# Editing a nanobody against a CDI immunity protein

A tryptophan, the only one in the target, lay in a loop at the modelled binding site, where it formed an aromatic patch with neighbouring tyrosines. The target was a contact-dependent growth inhibition (CDI) immunity protein from Pseudomonadota, and the binder was a nanobody. All structures and outcomes here were predicted by computation, and none was measured.

Target sequence: MKNNIFLNLNKKSINNNHFVISIFFETIYQFETKDTLLECFKNITTTGHFGVIGAQYEKIDATRWIGDYEEVNGFEYIDKAPSIYFSVGDDFNPEELIIPINLAYHYFNIAISDFLIAHPEYQKKCKEIQKTYSQTNCSLHET

Starting nanobody: DVQLVESGGGLVQPGGSLRLSCAASESILSINIMAWYRQGPGEQRELVAVISIGGDTKYADSVKGRFTISRDNAKNMVYLLMSNLRPEDTAVYYCNRHRLGPWGQGTQVTVSS

Structure prediction before any mutation:
């Protein structure tokens, strides 16, 4: 069993009552390879989807998604902003969350920074990926 | 943009076997999980089996030991081998990445004497 490395991410996501986000990254870190976790970090700005047993996400295409999302926490965001769906836990009875994509980029930026602290040998790859998240904290880059 | 097409269903006697196929329009299978769902008459769609990119699998209790999910990433194919079929396995079977749409037409499996 690996130590929990997502300390800063979990502080932010738990304060927002987004426990699904905390579970999502912990699941991948505990049960998958580091290369698989790097694919997870990369995919959100490329393909817009990723999935392993017990942890997946997909950007919502509101023009094509037909279903009963009304039970999913954060469903109201679909009509307000570009959004992303997360599913974690038991694939047969998952915990689910929808959030705006810009908030997801913010969470991913924190998560990849936590990963880099724990695994500094990945600095080059992580910094490259983080550049694709430019939408998540623009005020820090402008000063 | 990715299309998933189910095939291989049919009429089979109890105790029989079928292999369902799911064809993907591109190699998206190499970076995601894939799953089989089914919907029986008057029932809600239910998850039957999942397979990860690394080949890890998970099954509904009702099919464990009888069904086998597999993938051939080179062919962009996912399969469901169904053995020892029972009348309660009668359903339209669908493949997808998750429980939300869009859904294809599926493939009908009917288990009847």
């Amino acid at each position: 069993m690996k130590n929990n490395i997502f300390l800063n991410l979990n502080k932010k996501s738990i304060n927002n009552n987004h426990f699904v986000i905390s579970i999502f990254f912990e699941t991948i870190y505990q049960f998958e390879t580091k290369d698989t976790l790097l694919e997870c970090f990369k995919n959100i700005t490329t393909t817009g989807h990723f999935g392993v047993i017990g942890a997946q996400y997909e950007k919502i295409d509101a023009t094509r998604w037909i279903g009963d999302y009304e039970e999913v926490n954060g469903f109201e965001y679909i009509d307000k902003a570009p959004s992303i769906y997360f599913s974690v836990g038991d694939d047969f009875n998952p915990e689910e969350l929808i959030i705006p994509i810009n908030l997801a980029y913010h969470y991913f930026n924190i998560a990849i920074s936590d990963f880099l602290i724990a695994h500094p040998e990945y600095q080059k790859k992580c910094k490259e990926i983080q550049k694709t998240y430019s939408q998540t904290n623009c005020s820090l880059h402008e000063t | 943009d990715v299309q998933l097409v189910e095939s291989g269903g049919g009429l089979v006697q109890p105790g029989g076997s079928l292999r369902l196929s799911c064809a993907a329009s591109e190699s998206i299978l190499s970076i995601n999980i894939m799953a089989w769902y089914r919907q029986g008459p008057g029932e809600q769609r239910e998850l039957v089996a999942v397979i990860s990119i690394g080949g890890d699998t998970k099954y509904a209790d009702s099919v464990k030991g009888r069904f086998t999910i597999s993938r051939d990433n080179a062919k962009n194919m996912v399969y469901l081998l169904m053995s020892n079929l029972r009348p309660e396995d009668t359903a339209v079977y669908y493949c997808n990445r998750h429980r939300l749409g869009p859904w294809g037409q599926g493939t009908q499996v009917t288990v009847s004497s």

Residues were numbered sequentially along each chain, not by an antibody scheme. In the starting model, the binder's CDR3 loop placed L100 against the aromatic patch of target W65, Y69 and Y85. Beside it, binder R97 and R99 formed salt bridges with target E58 and E96, respectively, and binder H98 hydrogen-bonded to E58. From CDR1, N32 met target G51, and I33 lay against G51 and V52. In CDR2, V50 rested on target I53 and K58 paired with target D90. Binder K58 also joined framework residues L47 and A60 around target F92.

Each trial was compared with the parent sequence, meaning the best design up to that point.

## Trial 1: I33N and P102E

With I33N in CDR1 and P102E in CDR3, the nanobody was predicted to bind worse. Binder I33 had covered target G51 and V52, while P102 had only grazed target R64. Glutamate could in principle pair with that arginine, but the variant could not be placed reliably, so there was no evidence that it did. Lost nonpolar packing at position 33 was one possible cost.

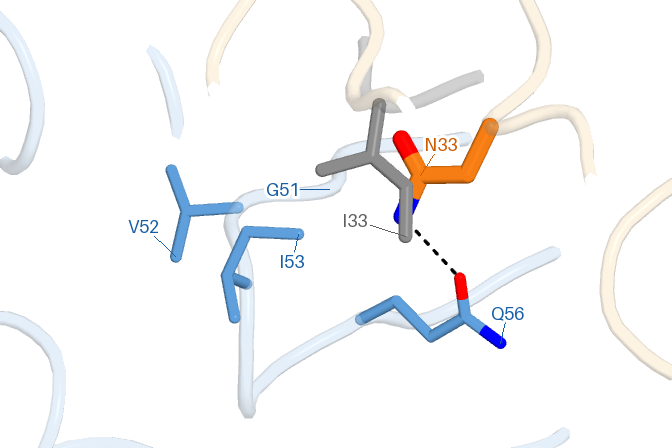
Binder edit I33N near target G51, V52, I53 and Q56, with the old side chain in gray, the new one in orange and target residues in blue. The close-ups each come from a single predicted structure, whose polar contacts are dashed; the text follows the consensus of the predictions, so the two can differ.

## Trial 2: S52T and R99F

The pairing of S52T in CDR2 with R99F in CDR3 ranked far worse. Binder S52 had made only marginal contact with target I53, whereas R99 had formed the salt bridge to target E96. No dependable pose emerged. Since phenylalanine cannot supply a positive charge, R99F seemed the likelier cause, although it was not tested alone.

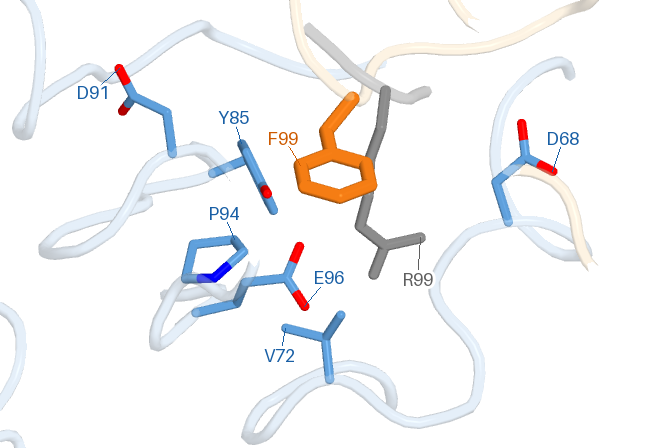
Binder edit R99F among target D68, V72, Y85 and E96.

## Trial 3: I33Y and S52L

Together, I33Y and S52L were predicted to impair binding. Both enlarged binder side chains facing the target stretch from G51 to I53, and the resulting pose was uncertain. A glycine lets a partner approach the backbone closely, so the space that held I33 may have been too tight for a tyrosine ring.

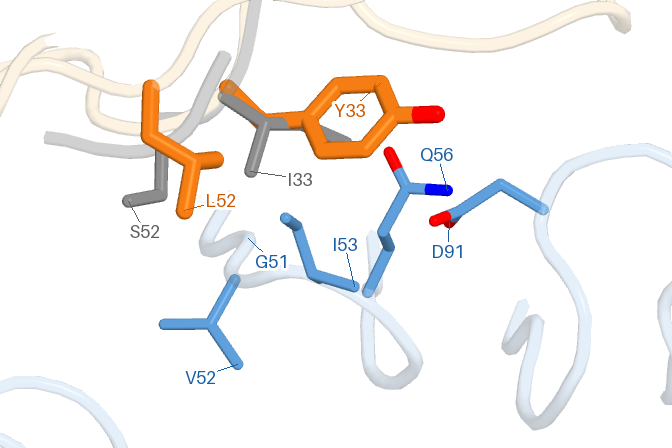
Binder edits I33Y and S52L beside target G51, V52, I53 and Q56.

## Trial 4: V50L and L100I

The modelled interface improved with V50L in CDR2 and L100I in CDR3. Binder L50, a carbon longer than valine, kept the contact with target I53 and also reached D91. Binder I100 stayed against target Y69 and Y85 but gave up leucine's contact with W65. Elsewhere, binder K58 lost its salt bridge to target D90 and settled against I53.

The gain may have come from a better fit of side chains that remained aliphatic, though neither edit could be credited separately. Both were carried forward into the new parent sequence.

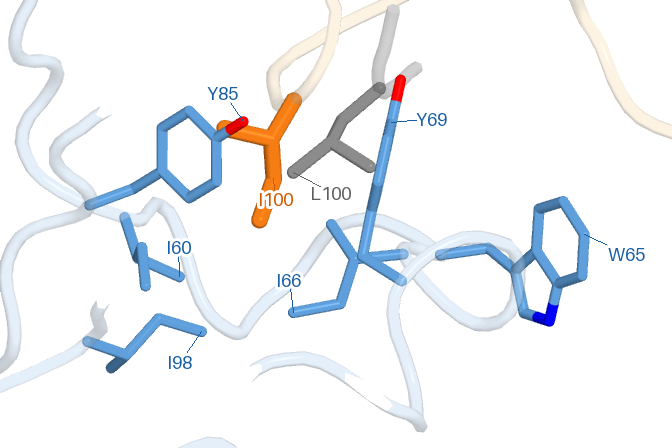
Binder edit L100I among target I60, W65, Y69 and Y85.

## Trial 5: I33Y and H98F

The variant carrying I33Y and H98F was far inferior by the score. In the parent sequence, binder I33 lay across target G51, V52 and I53, and H98 leaned on target Q56 and E58. The new contacts could not be assigned with confidence. Larger rings may have crowded these strand residues, and phenylalanine also offered no polar group to the glutamate.

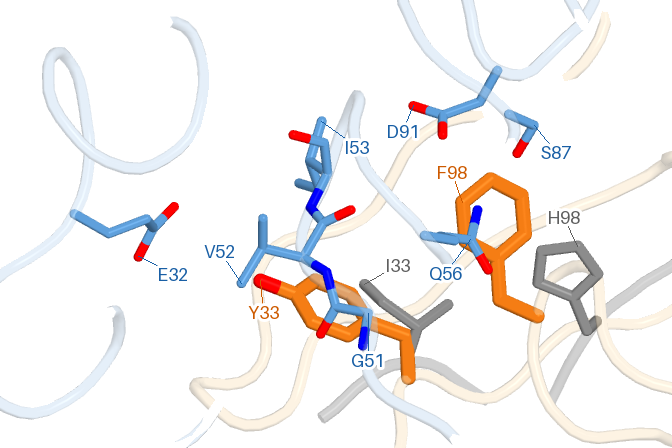
Binder edits I33Y and H98F, laid onto the parent's pose, near target G51, V52, I53 and Q56.

## Trial 6: H98L and I100N

Changing CDR3 with H98L and I100N made the modelled interface deteriorate. Where binder H98 had rested on target Q56 and E58, L98 only brushed Q56 and D91. Binder N100 lost isoleucine's packing against target Y69 and Y85, making just glancing contact with E58 and Y69. The chemistry appeared mismatched at both sites, with a hydrocarbon among polar groups and an amide at the aromatic patch.

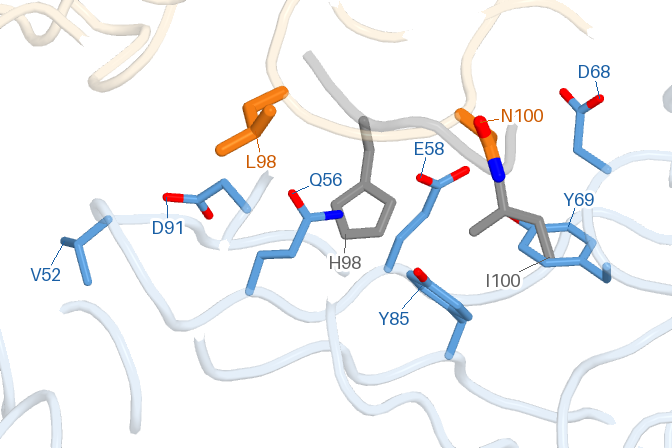
Binder edits H98L and I100N with target Q56, E58, Y69, Y85 and D91.

## Trial 7: I33S and I100Y

Predicted binding was far worse after I33S and I100Y. The binder lost the isoleucine that covered target G51 to I53 and the one that met target Y69 and Y85, and no trustworthy arrangement was found. Serine was plausibly too small and polar for the first site, and tyrosine too bulky for the second, despite its aromatic neighbours.

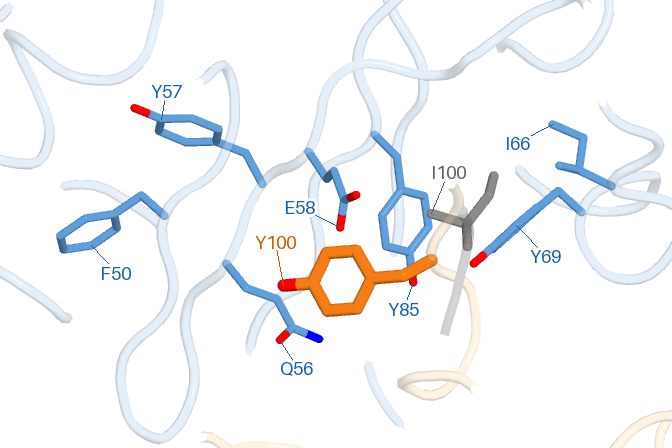
Binder edit I100Y near target Q56, E58, Y69 and Y85.

## Trial 8: L50Y and H98Y

Introducing tyrosines through L50Y and H98Y gave a design that ranked far worse. Binder L50 had spanned target I53 and D91, and H98 had sat against target Q56 and E58. The prediction left the variant's position unresolved. Excess bulk at either site was a reasonable inference, but no new contacts were available to confirm it.

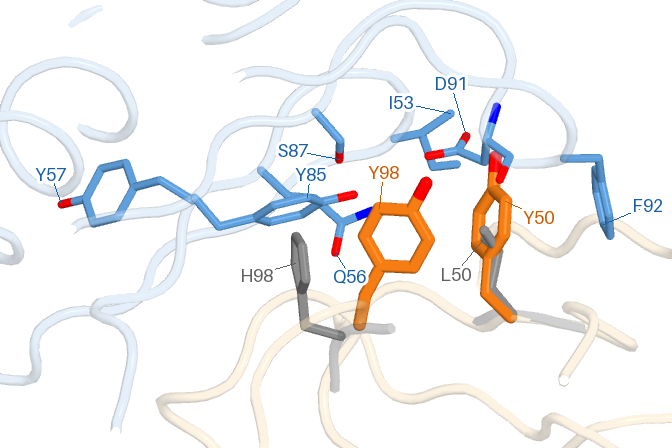
Binder edits L50Y and H98Y, laid onto the parent's pose, with target I53, Q56, D91 and F92.

## Trial 9: I33L and P102I

The edits I33L and P102I were predicted to impair binding. The nanobody adopted a different pose, in which binder L33 lay against target F92, away from the G51 to I53 stretch that I33 had occupied. Binder I102 scarcely reached target R64, against which proline had packed. Removing proline's backbone constraint might have altered CDR3, but the shift could not be assigned to either edit from this trial.

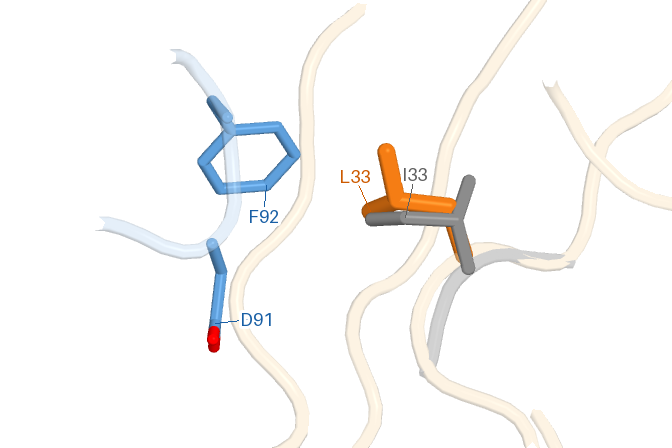
Binder edit I33L near target D91 and F92, with the parent binder laid onto the new pose.

## Trial 10: N32L and D56L

With N32L in CDR1 and D56L in CDR2, the design was far inferior by the score. Binder N32 had hydrogen-bonded to the backbone of target G51, while D56 had been at the fringe of target I53. The variant had no reliable placement. A leucine side chain cannot form hydrogen bonds, which may have mattered at position 32, but the slight contact of D56 gave little clue to its share.

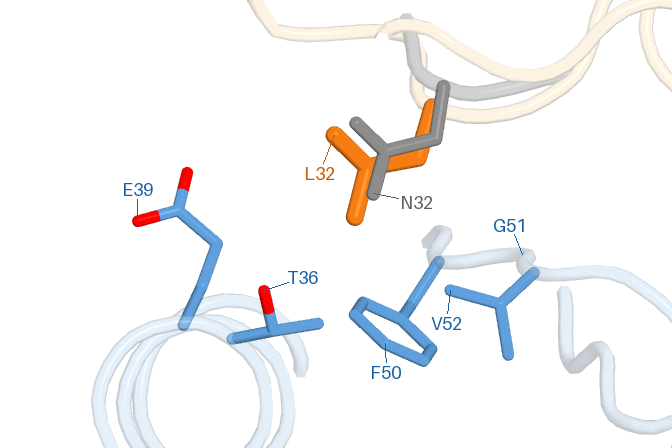
Binder edit N32L beside target T36, E39, F50 and G51.

## Trial 11: D56H and H98Y

Combining D56H with H98Y was predicted to impair binding severely. Binder D56 had hardly met target I53, whereas H98 had been seated on target Q56 and E58. Where the new side chains lay remained uncertain. Every variant with phenylalanine or tyrosine at position 98 had fared very poorly, suggesting limited room there, although each carried a second edit.

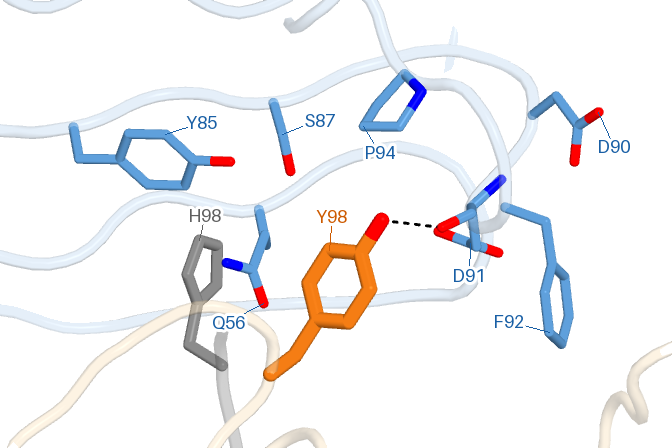
Binder edit H98Y near target Q56, Y85, S87 and D91.

## Trial 12: I31V and N32R

The CDR1 edits I31V and N32R left the ranking essentially unchanged. Binder V31 skimmed target H49, as isoleucine had. Binder R32 preserved the hydrogen bond to the target G51 backbone, packed against F50 and G51, and added a salt bridge to E39. Meanwhile, binder I33 lost contact with target I53.

That loss, or the cost of ordering and desolvating a long charged side chain, may have offset the new interactions. The parent sequence was retained.

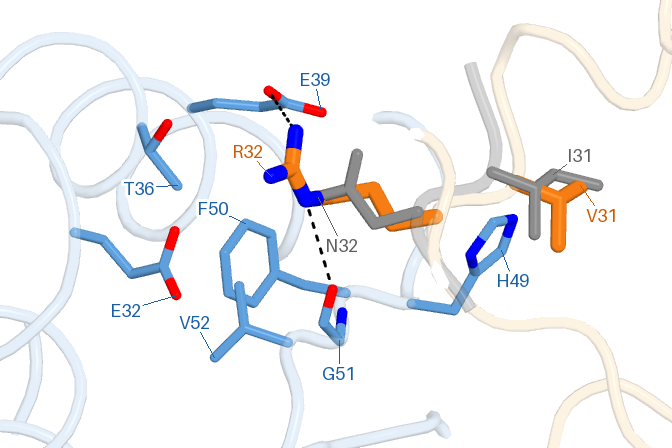
Binder edits I31V and N32R with target E39, H49, F50 and G51.

## Trial 13: L50H and I100V

The nanobody was predicted to bind far worse with L50H and I100V. A polar ring replaced the binder leucine that had contacted target I53 and D91, and a shorter side chain replaced the isoleucine at target Y69 and Y85. Either could have weakened nonpolar packing, but the modelled complex was too uncertain to show how.

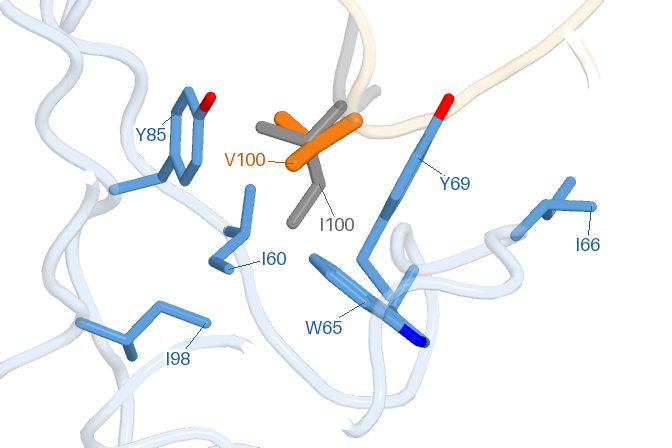
Binder edit I100V among target I60, W65, Y69 and Y85.

## Trial 14: L50Y and R99K

A design with L50Y and R99K ranked far worse than the parent sequence. Binder L50 had fitted against target I53 and D91, and R99 had paired with target E96. No credible pose was obtained. Lysine retained the charge but lacked arginine's reach and broad hydrogen-bonding group. However, L50Y had also appeared in trial 8 and might have accounted for the decline by itself.

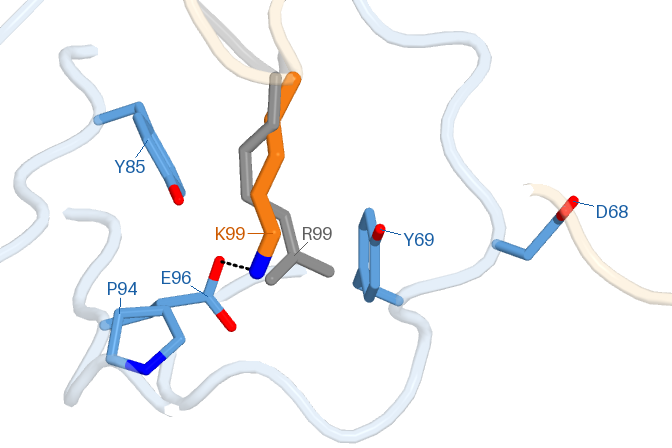
Binder edit R99K near target D68, Y69, Y85 and E96.

## Trial 15: L50V and I100V

The modelled interface deteriorated with L50V and I100V. Restoring valine at binder position 50 kept the contact with target I53 but lost D91. Binder V100 packed against target W65, Y69 and Y85 and made a backbone hydrogen bond to Y69. Binder P102 gained contact with W65, while N32 lost its hydrogen bond to target G51.

Since V100 appeared well accommodated, the cost may have lain in the losses at positions 50 and 32. This variant differed from that of trial 13 only at position 50, and its smaller decline indicated that valine suited that site better than histidine.

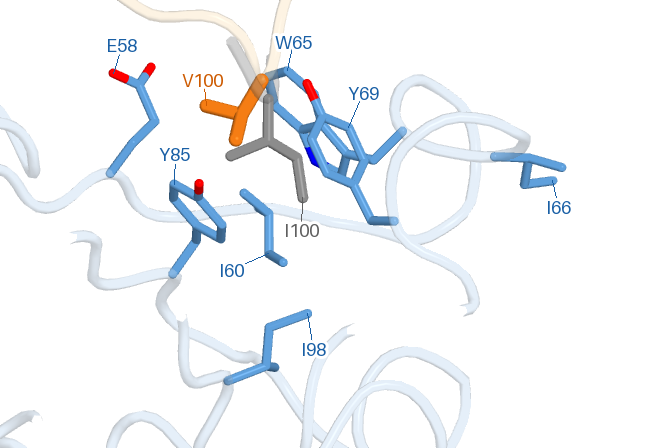
Binder edit I100V with target E58, W65, Y69 and Y85.

## Trial 16: L50N and I100E

The combination of L50N and I100E was far inferior by the score. Binder L50 had presented hydrocarbon to target I53 and D91, as I100 had to Y69 and Y85. Their replacements could not be located reliably. Burying polar groups without partners is costly, and a glutamate at position 100 may also have been repelled by target E58.

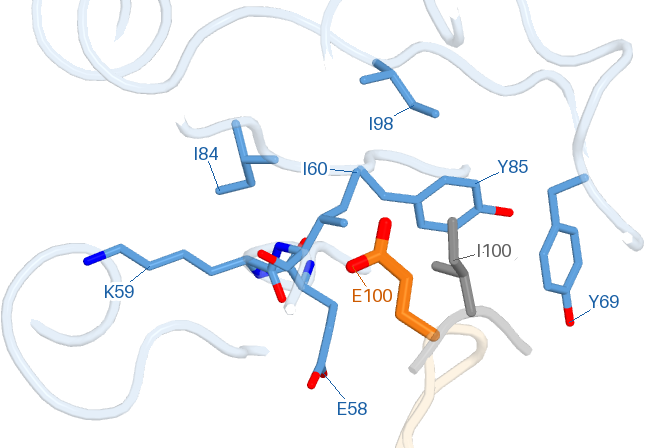
Binder edit I100E, laid onto the parent's pose, near target E58, K59, Y69 and Y85.

## Trial 17: I33L and H98N

With I33L and H98N, the nanobody was predicted to bind far better. Binder L33 kept isoleucine's contacts with target G51, V52 and I53 and extended to Q56. Where H98 had leaned on target Q56 and E58, N98 both packed against E58 and hydrogen-bonded to it. Binder R99 gained a hydrogen bond to target Y85, while N32 lost its bond to the G51 backbone.

The smaller amide may have suited E58 while leaving room for leucine near Q56. Because I33L had ranked worse alongside P102I, its value could not be separated from that of its partner. Both edits entered the parent sequence.

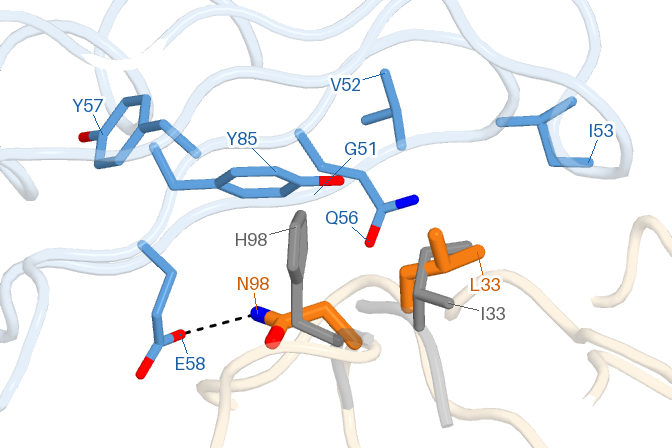
Binder edits I33L and H98N with target G51, V52, I53, Q56 and E58.

## The design with I33L, V50L, H98N and L100I

The best design combined the edits of trials 4 and 17. It ranked far better than the starting nanobody, and its interface was predicted with confidence.

Final sequence: DVQLVESGGGLVQPGGSLRLSCAASESILSINLMAWYRQGPGEQRELVALISIGGDTKYADSVKGRFTISRDNAKNMVYLLMSNLRPEDTAVYYCNRNRIGPWGQGTQVTVSS

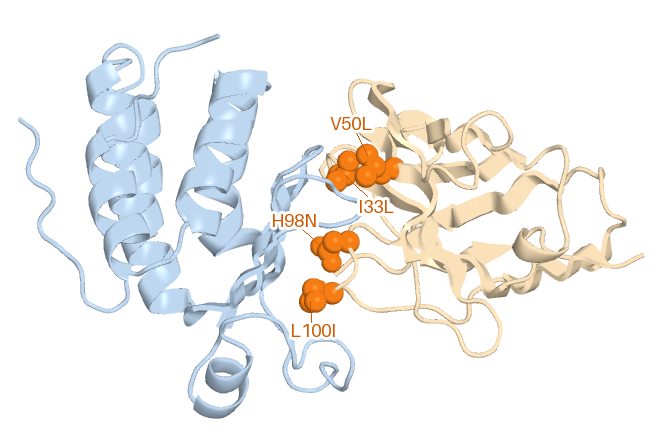
The whole final complex, with the target in pale blue, the binder in pale orange and the side chains changed by I33L, V50L, H98N and L100I as orange spheres.

## What the predictions favored

The predictions favored medium-sized aliphatic side chains at the main packing sites. Binder L33 covered target G51 to I53 and Q56, L50 spanned target I53 and D91, and I100 met target E58, W65, Y69 and Y85 in the final model. Binder L47, K58 and A60 surrounded target F92, though they were never varied.

The target's glutamates were best matched by positive charges and a compact hydrogen-bond donor: binder R97 and N98 at E58, and R99 at E96, with further bonds from R99 to target Y69 and Y85. Binder P102 remained against target R64, and position 32 accepted asparagine or arginine.

The predictions disfavored designs with tyrosine or polar side chains at binder positions 33, 50 and 100, those with leucine, phenylalanine or tyrosine at 98, and those that replaced R99 or P102. Because edits always came in pairs, these were patterns across designs and not proven single-residue effects. Overall, the modelled site preferred closely fitting aliphatic residues on its nonpolar surfaces, with arginines and a small amide facing its glutamates.